# Shaping a minibinder for a DUF2505 protein

The target is a DUF2505 domain-containing protein from Myxococcota. Its binding site is a largely hydrophobic surface formed by strands, helices and loops.

Target sequence: MSLTFEARHEIDIAPEDYYREIHLAGPFNVWLHEEKLGVGYREIESDLSTGMRKIEMMPRPDVPATLKKFIGESFKMVEEGRLEGDTYRFVVHPEKFGDRIRVSGEMKLEPRAGGCVRHVRITIDARVPGLGGLVERVTEKNVKKSLDDSARFANEWIRERL

The starting binder has 64 residues and three helices: EEEEEEEEVARALEEAYRYFKSQAENEEEREEAREAIIELAIFANFFNGPSSRVLERLLRLILR

Folding the sequences together gives this model.
């Protein structure tokens, strides 16, 4: 079974400018991930003309040295997405064991005076028989927070750097 | 409370680990079960990282 939720965020820039200056922009993404969220960021592909995005994200949990044996030097998540028409669709999963959990989403930008509204629909699928729902609820909480933070920091960047 | 939520999460991860381990037929697959539960725990916390309490519970489980 999977869990689906929606979120809405006010963004202080027009839709096309959001993709160019924020969502697909290297400078913003490095700053957002590494400086504001505290996670590593590696861009594999980000191209406005094709709408394609592929990135690696490396959360830095404070793990005991013994557990690092199992995750190596860093834990990696992969996002793959594509802007098709007015909709950006994406999937996020751990680099290993992505067959056991993933987060997928759709993002649409509704133009508004002064910017846009970012509408996001997220599906979380944890494939653990009998226990997936609890893992999905934990993931929902954390993804909601990350989305809210990303919108707040996007507006900070827009106000202060653009 | 947040302590009750962390306990609930830790228990869910422990049961998920037991499930992964129950599917393992050899030592290689048992090692994969250990890797999988750690990866699941970290991914479920997305950017925020699991609490030290959750990580300690996982450590005790996988070192047994």
């Amino acid at each position: 079974m999977s869990l689906t939720f929606e979120a809405r965020h006010e963004i202080d820039i027009a839709p096309e400018d959001y993709y160019r200056e924020i969502h697909l922009a290297g400078p913003f993404n490095v700053w957002l991930h590494e400086e504001k969220l505290g996670v590593g960021y590696r861009e594999i592909e980000s191209d406005l003309s094709t709408g394609m995005r592929k990135i690696e994200m490396m959360p830095r949990p404070d793990v005991p040295a013994t557990l690092k044996k199992f995750i190596g030097e860093s834990f990696k998540m992969v996002e793959e997405g594509r802007l098709e028409g007015d909709t950006y669709r994406f999937v996020v999963h751990p680099e290993k064991f992505g067959d056991r959990i993933r987060v997928s989403g759709e993002m649409k930008l509704e133009p508004r005076a002064g910017g846009c509204v970012r509408h996001v629909r997220i599906t979380i699928d944890a494939r653990v028989p009998g226990l997936g729902g609890l893992v999905e609820r934990v993931t929902e909480k954390n993804v909601k927070k990350s989305l809210d933070d990303s919108a707040r920091f996007a507006n900070e960047w827009i106000r202060e750097r653009l | 409370e947040e302590e009750e939520e962390e306990e609930e999460v830790a228990r869910a991860l422990e049961e998920a680990y037991r499930y992964f381990k129950s599917q393992a037929e050899n030592e290689e697959e048992r090692e994969e079960a250990r890797e999988a539960i750690i990866e699941l725990a970290i991914f479920a916390n997305f950017f925020n990282g699991p609490s030290s309490r959750v990580l300690e519970r996982l450590l005790r489980l996988i070192l047994r």

All structures and binding outcomes here are computed predictions, not measurements. Each mutant is made from the running best, initially the starting binder, and its substitutions carry forward only if it improves on that design.

## 1. A44→W and G49→L

Binder A44, in helix 2, hydrogen-bonds through its backbone to target N142, while loop residue G49 grazes target P61. Is this mutant predicted to bind more strongly or more weakly than the running best?

Much more weakly. W44 meets target V135 and T139, L49 brushes target L37, and the binder shifts, perhaps to accommodate the added bulk.

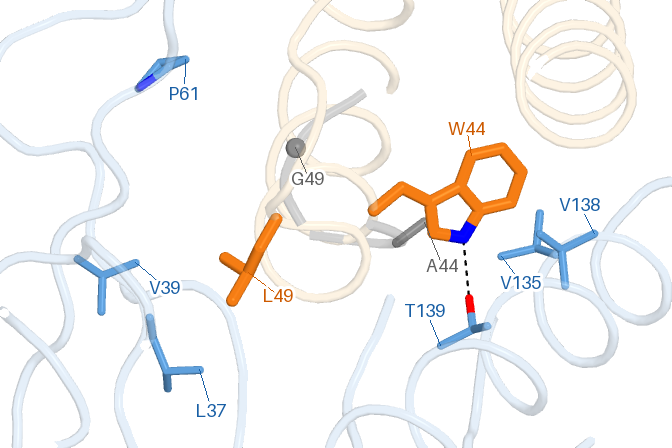
A44→W and G49→L near target L37, P61, V135 and T139, with old side chains gray, new ones orange and target residues blue. In every panel, a dashed line is a polar contact in that particular model; only those that persist from model to model count as bonds in the text.

## 2. E35→A and A36→L

In helix 2, E35 and A36 touch target F97; E35 also contacts target F70 and forms a salt bridge with K96. Are these substitutions expected to increase affinity?

No; a decrease is expected. A35 retains only target F97, L36 adds target R100, and the binder moves. The lost bridge or the larger leucine could be responsible.

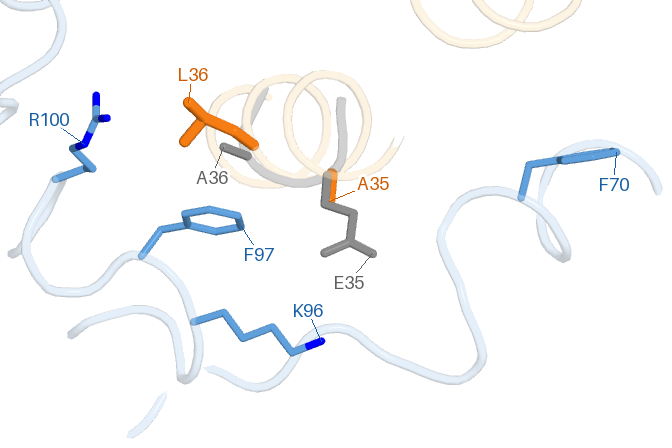
E35→A and A36→L beside target F70, K96, F97 and R100.

## 3. A12→L and L59→Y

A12 in helix 1 rests on target L134, and L59 in helix 3 on target T66 and L67. Is enlarging both neutral for predicted binding?

No, it is detrimental. L12 adds target L131 and V135, Y59 keeps the same partners, and binder E8 loses target L134. These contacts offer no clear explanation.

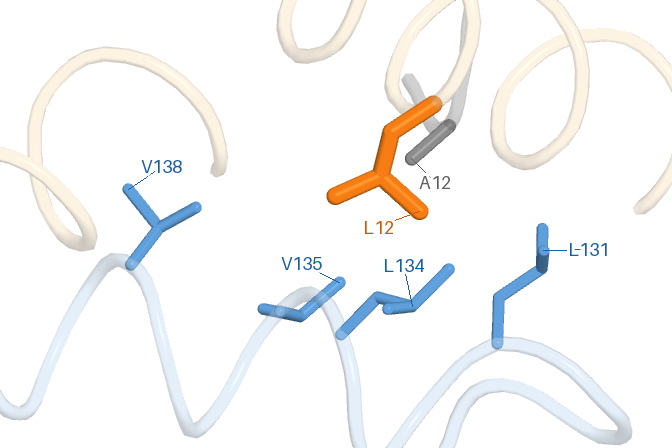
A12→L among target L131, L134, V135 and V138.

## 4. R34→M and N45→V

In helix 2, R34 lies against target F70 and N45 just reaches target N142. Do hydrophobic replacements give better predicted affinity?

No, far poorer. The mutant cannot be placed reliably on the target, so the cause stays unclear.

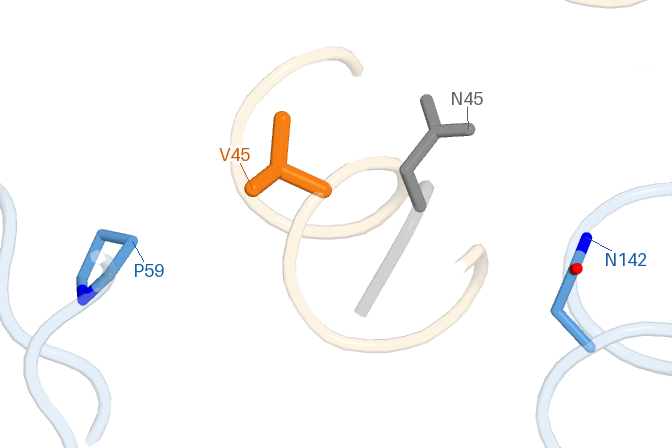
N45→V near target P59 and N142.

## 5. I38→L and F43→I

Also in helix 2, I38 contacts target L67, F70 and I71, while F43 fills a target pocket that includes F75, M77, P94 and I101. Is the modelled mutant a stronger binder or a weaker one?

A far weaker one, with no dependable pose. Both positions remain hydrophobic, which suggests that shape matters at one or both.

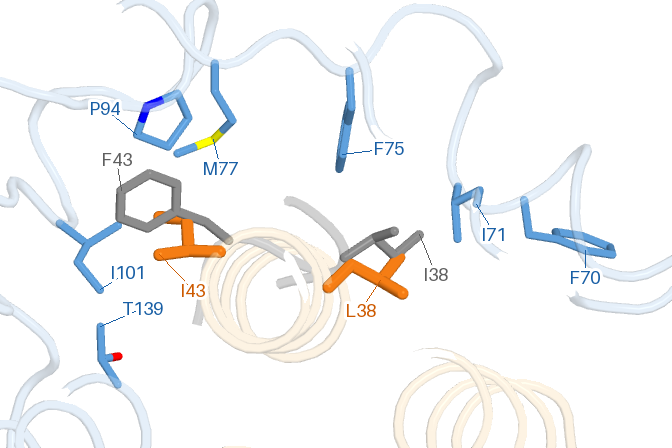
I38→L and F43→I with target F70, I71, F75, M77, P94 and I101.

## 6. E35→A and E39→N

Both helix 2 glutamates touch target F97. E35 also meets target F70 and K96, and E39 target F75. Is removing their charges expected to increase affinity?

Yes, an increase is expected, and this becomes the running best. A35 loses the salt bridge, but both positions keep their aromatic neighbors. N39 hydrogen-bonds to the backbone of target F70, and binder E31 pairs with target K69. Since mutant 2 also carries E35→A, the accompanying substitution seems decisive; a neutral amide may suit these hydrophobic surroundings.

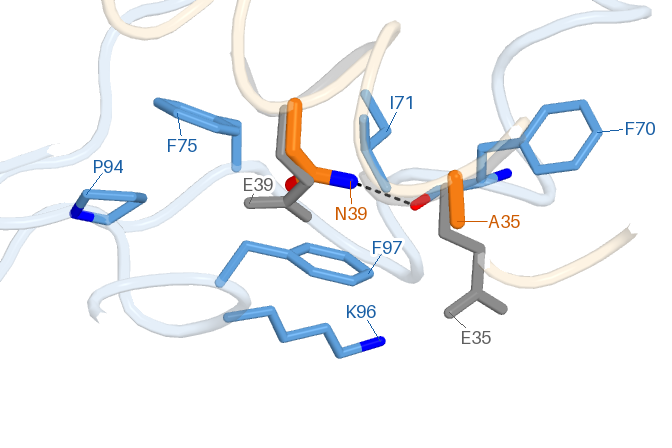
E35→A and E39→N beside target F70, F75, K96 and F97.

## 7. F43→M and F47→I

F43 occupies its pocket, and loop residue F47 contacts target L37, V39, M57, M77 and S146. Is replacing both rings neutral for predicted binding?

No, it is highly detrimental. M43 loses target F75 and V103, and I47 loses target V39. The replacements probably fill these spaces less well.

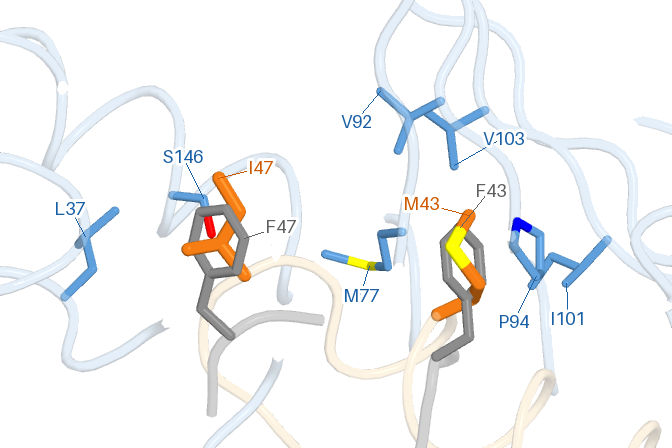
F43→M and F47→I among target L37, M77, V92, V103 and S146.

## 8. E5→R and F43→M

E5 in helix 1 forms a salt bridge with target K141, while F43 spans the pocket from target F75 to V103. Does this mutant have better predicted affinity?

No, far poorer. R5 puts a positive charge near target K141, and M43 again misses target F75. Repulsion and looser packing may both contribute.

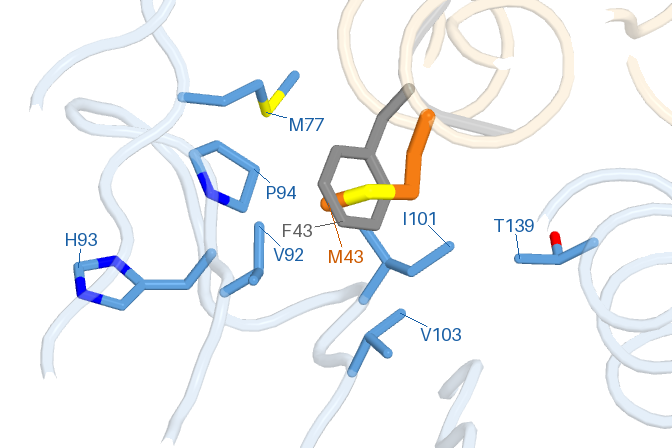
F43→M with target M77, V92, H93, P94, I101 and V103.

## 9. F43→A and L59→T

These substitutions shrink the pocket-filling F43 and L59, which touches target L67. Is the predicted binding stronger or weaker?

Weaker. A43 reaches only target P94, presumably leaving a cavity, while T59 retains target L67. The contacts do not explain why the setback is smaller than in the mutants carrying M43.

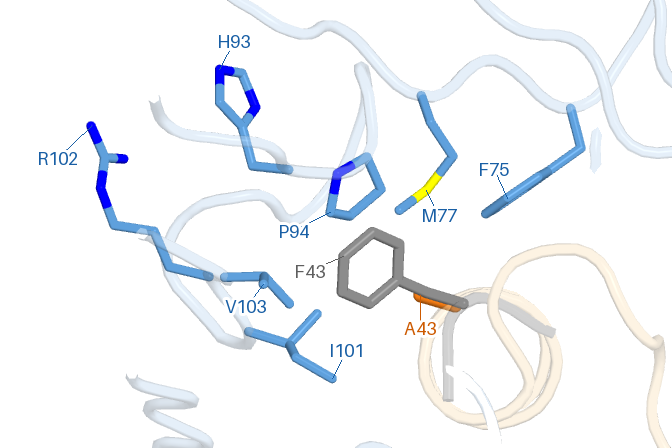
F43→A amid target F75, M77, P94, I101 and V103.

## 10. A35→P and F43→L

A35 lies against target F70 and F97, two helical turns from F43 in its pocket. Is this pair expected to increase affinity?

No; a large decrease is expected. P35 trades target F70 for F75, and L43 keeps only target M77, I101 and V103. Proline may distort the helix, and leucine lacks the ring's reach.

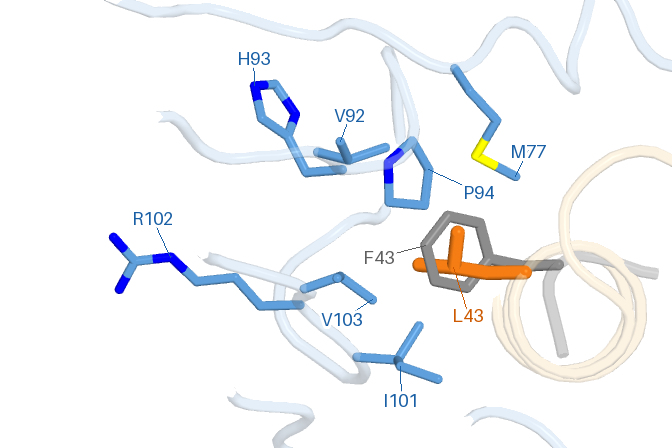
F43→L near target M77, P94, I101 and V103.

## 11. F20→L and L59→M

F20 in helix 1 contacts target R100 and V128, and L59 contacts target L67. Are these hydrophobic exchanges neutral for predicted binding?

No, they are beneficial, and both carry forward. L20 retains target V128 and M59 retains target L67. Binder A16, L40 and L63 gain target L131, R100 and F70, respectively, although helix 1 loses other contacts. The helices may settle more comfortably, but neither substitution can be credited alone.

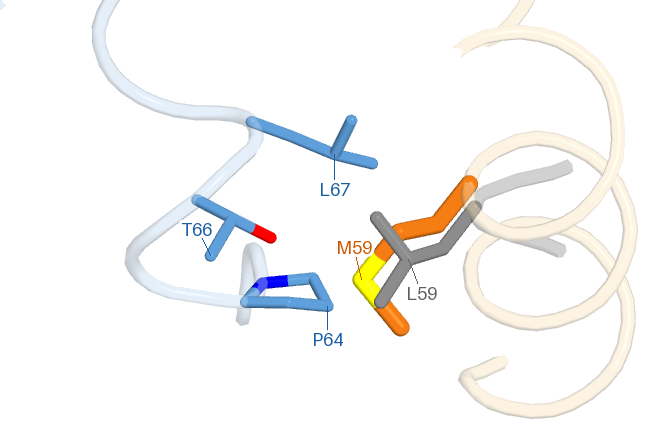
L59→M beside target P64, T66 and L67.

## 12. E31→D and F47→A

E31 in helix 2 leans on target F70, and F47 covers the patch around target L37 and M57. Do shorter side chains give better predicted affinity?

No, poorer. D31 hardly reaches target F70, and A47 only skims target V39, P59 and S146. Lost hydrophobic burial is a likely cost.

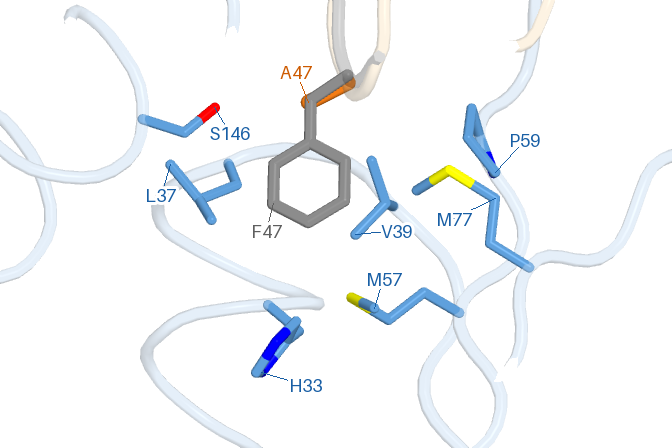
F47→A with target L37, V39, M57, P59, M77 and S146.

## 13. E8→R and A44→D

E8 in helix 1 touches target L134, and the backbone of A44 now hydrogen-bonds to target T139. Should we expect a stronger binder or a weaker one?

The prediction is much weaker, and no reliable pose emerges. One possibility is that aspartate's charge is poorly tolerated so close to the target helix.

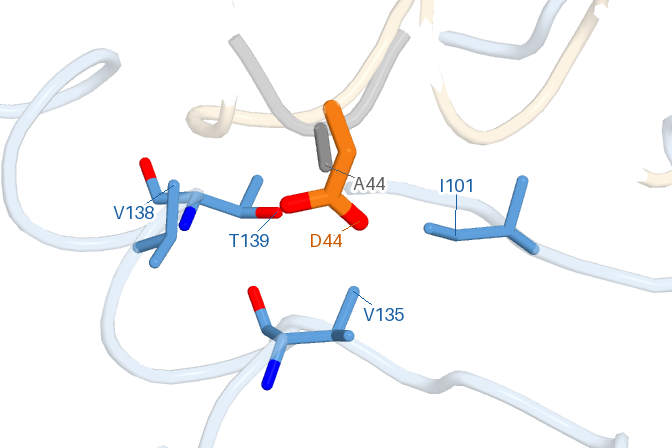
A44→D, laid onto the earlier design's pose, near target I101, V135, V138 and T139.

## 14. E15→T and I42→Y

E15 in helix 1 meets target G130, and I42 in helix 2 meets target P61, I71 and F75. Is this mutant expected to gain affinity?

No; essentially no change is expected, so the running best stays. T15 keeps its partner, while Y42 adds target V63 and a hydrogen bond to the backbone of target D62. Losses elsewhere, including the bond from A44 to target T139, may offset these gains.

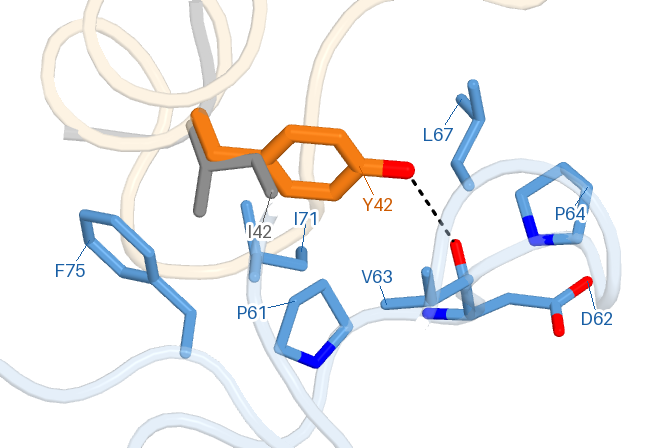
I42→Y among target P61, D62, V63, I71 and F75.

## 15. L13→N and F43→R

L13 in helix 1 lightly touches target L131 and V135, while F43 sits in its pocket. Is making both polar neutral for predicted binding?

No, it is severely detrimental, and the binder's placement becomes uncertain. Burying arginine's charge among hydrophobic residues is probably costly, though N13 may also hurt.

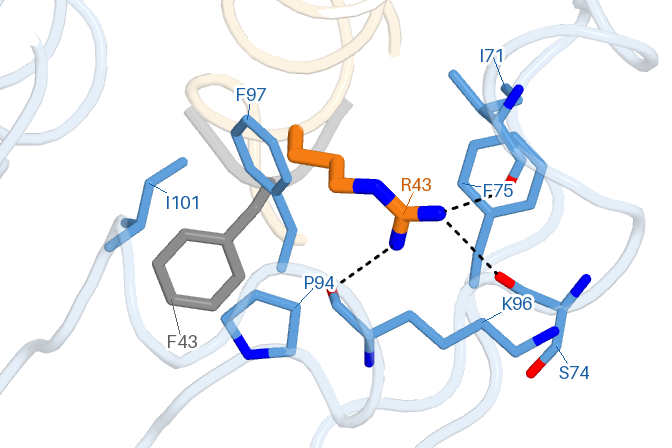
F43→R near target I71, F75, P94, K96 and F97.

## 16. G49→Q and E56→R

G49 in the loop grazes target P61, while E56 in helix 3 has no consistent target partner. Does this pair give better predicted affinity?

Yes, and it becomes the running best. Q49 rests against target P61 and D62 and hydrogen-bonds to the latter's backbone, while binder P50 also gains target P61. R56 finds no steady partner. A better-anchored loop is a plausible reason, but an indirect benefit from R56 remains possible.

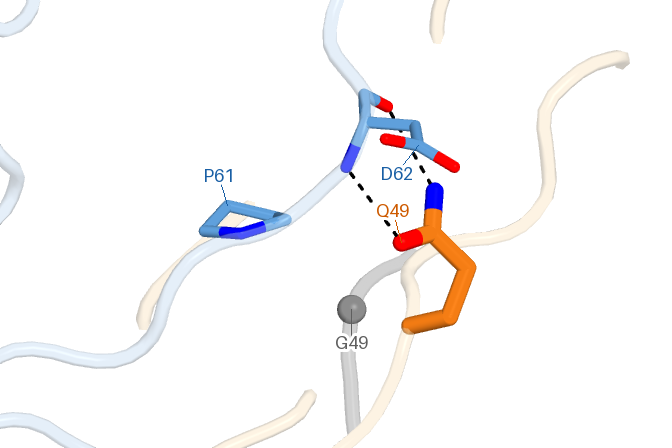
G49→Q beside target P61 and D62.

## 17. A36→N and L40→V

In helix 2, A36 contacts target F97, and L40 contacts target R100 and I101. Is this mutant predicted to be a stronger binder or a weaker one?

A far weaker one. N36 switches to target R100, V40 switches to target V128 and V135, and helix 1 loses contacts. Both replacements favor helices less, which may compound the altered packing.

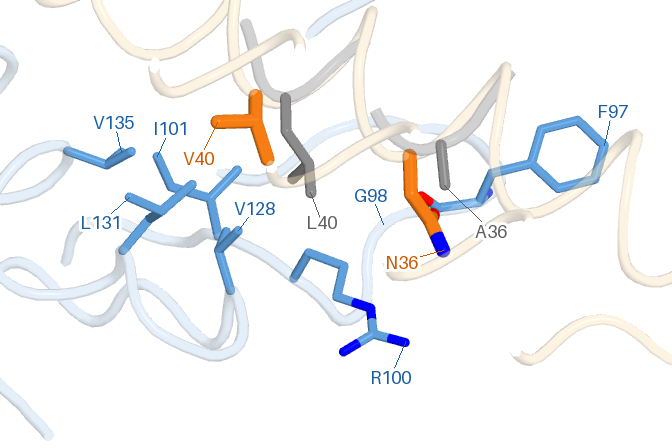
A36→N and L40→V with target F97, R100, I101, V128 and V135.

## 18. L13→F and I38→L

L13 now rests on target V135, and I38 on target L67 and F70. Are these substitutions expected to raise affinity?

No; a steep drop is expected. F13 moves to target V138 and L38 to target I71, while binder E8, E15 and A16 lose contacts. Either new shape might unseat the helices.

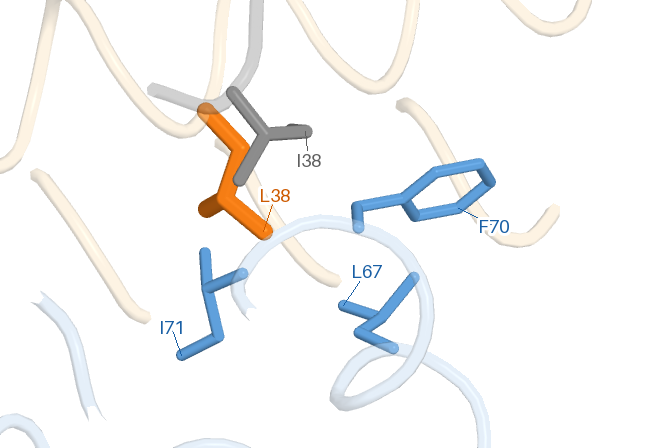
I38→L beside target L67, F70 and I71.

## 19. A44→I and F47→W

The backbone of A44 bonds to target T139 and N142, and F47 covers the patch around target L37 and M57. Is extra bulk here neutral for predicted binding?

No, it is strongly detrimental. I44 gains target V135 and V138 but loses the T139 bond. W47 turns toward target V92, N142 and V143, leaving most of the old patch. Crowding is a likely cause.

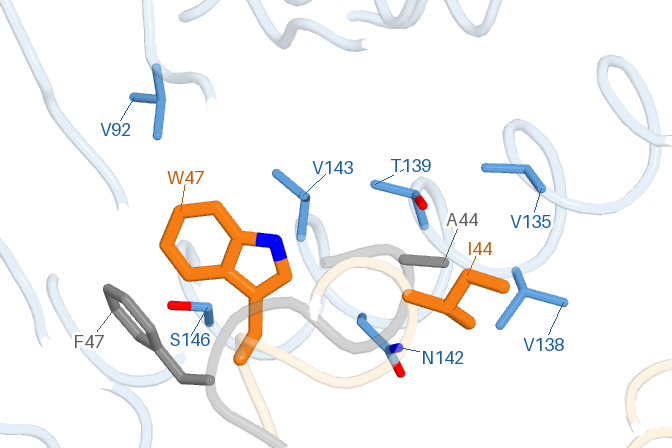
A44→I and F47→W among target V92, V135, V138, N142 and V143.

## What the target favors

The best design overall is mutant 16, which carries F20→L, E35→A, E39→N, G49→Q, E56→R and L59→M. It is predicted to bind far better than the starting binder, with a confidently modelled interface.

Final sequence: EEEEEEEEVARALEEAYRYLKSQAENEEEREEARAAIINLAIFANFFNQPSSRVLRRLMRLILR

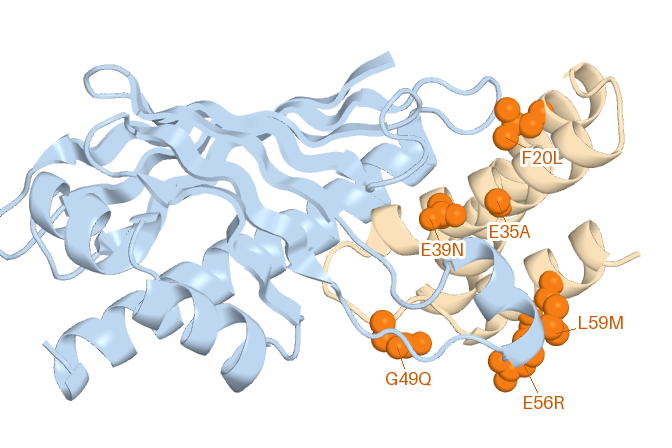
The final complex, with the target pale blue, the binder pale orange and side chains that differ from the start as orange spheres.

The predictions favor an interface carried by helix 2 and the following loop. Binder F43 fills the pocket around target P94 and I101, F47 covers target L37 and M57, and the untested F46 lies against target V92 and V143. Around these rings, the favored binder keeps hydrophobic I38 and L40, with small alanines at 35, 36 and 44. Neutral amides at 39 and 49 bond to the target's backbone, while L20 and M59 pack along the flanks.

Because the substitutions come in pairs, lessons about single positions remain inferences. Still, the predictions argue against replacing phenylalanine at binder positions 43 and 47, adding bulk or charge at 44, enlarging 36, swapping I38 for leucine, putting proline in helix 2, or placing a positive charge beside target K141.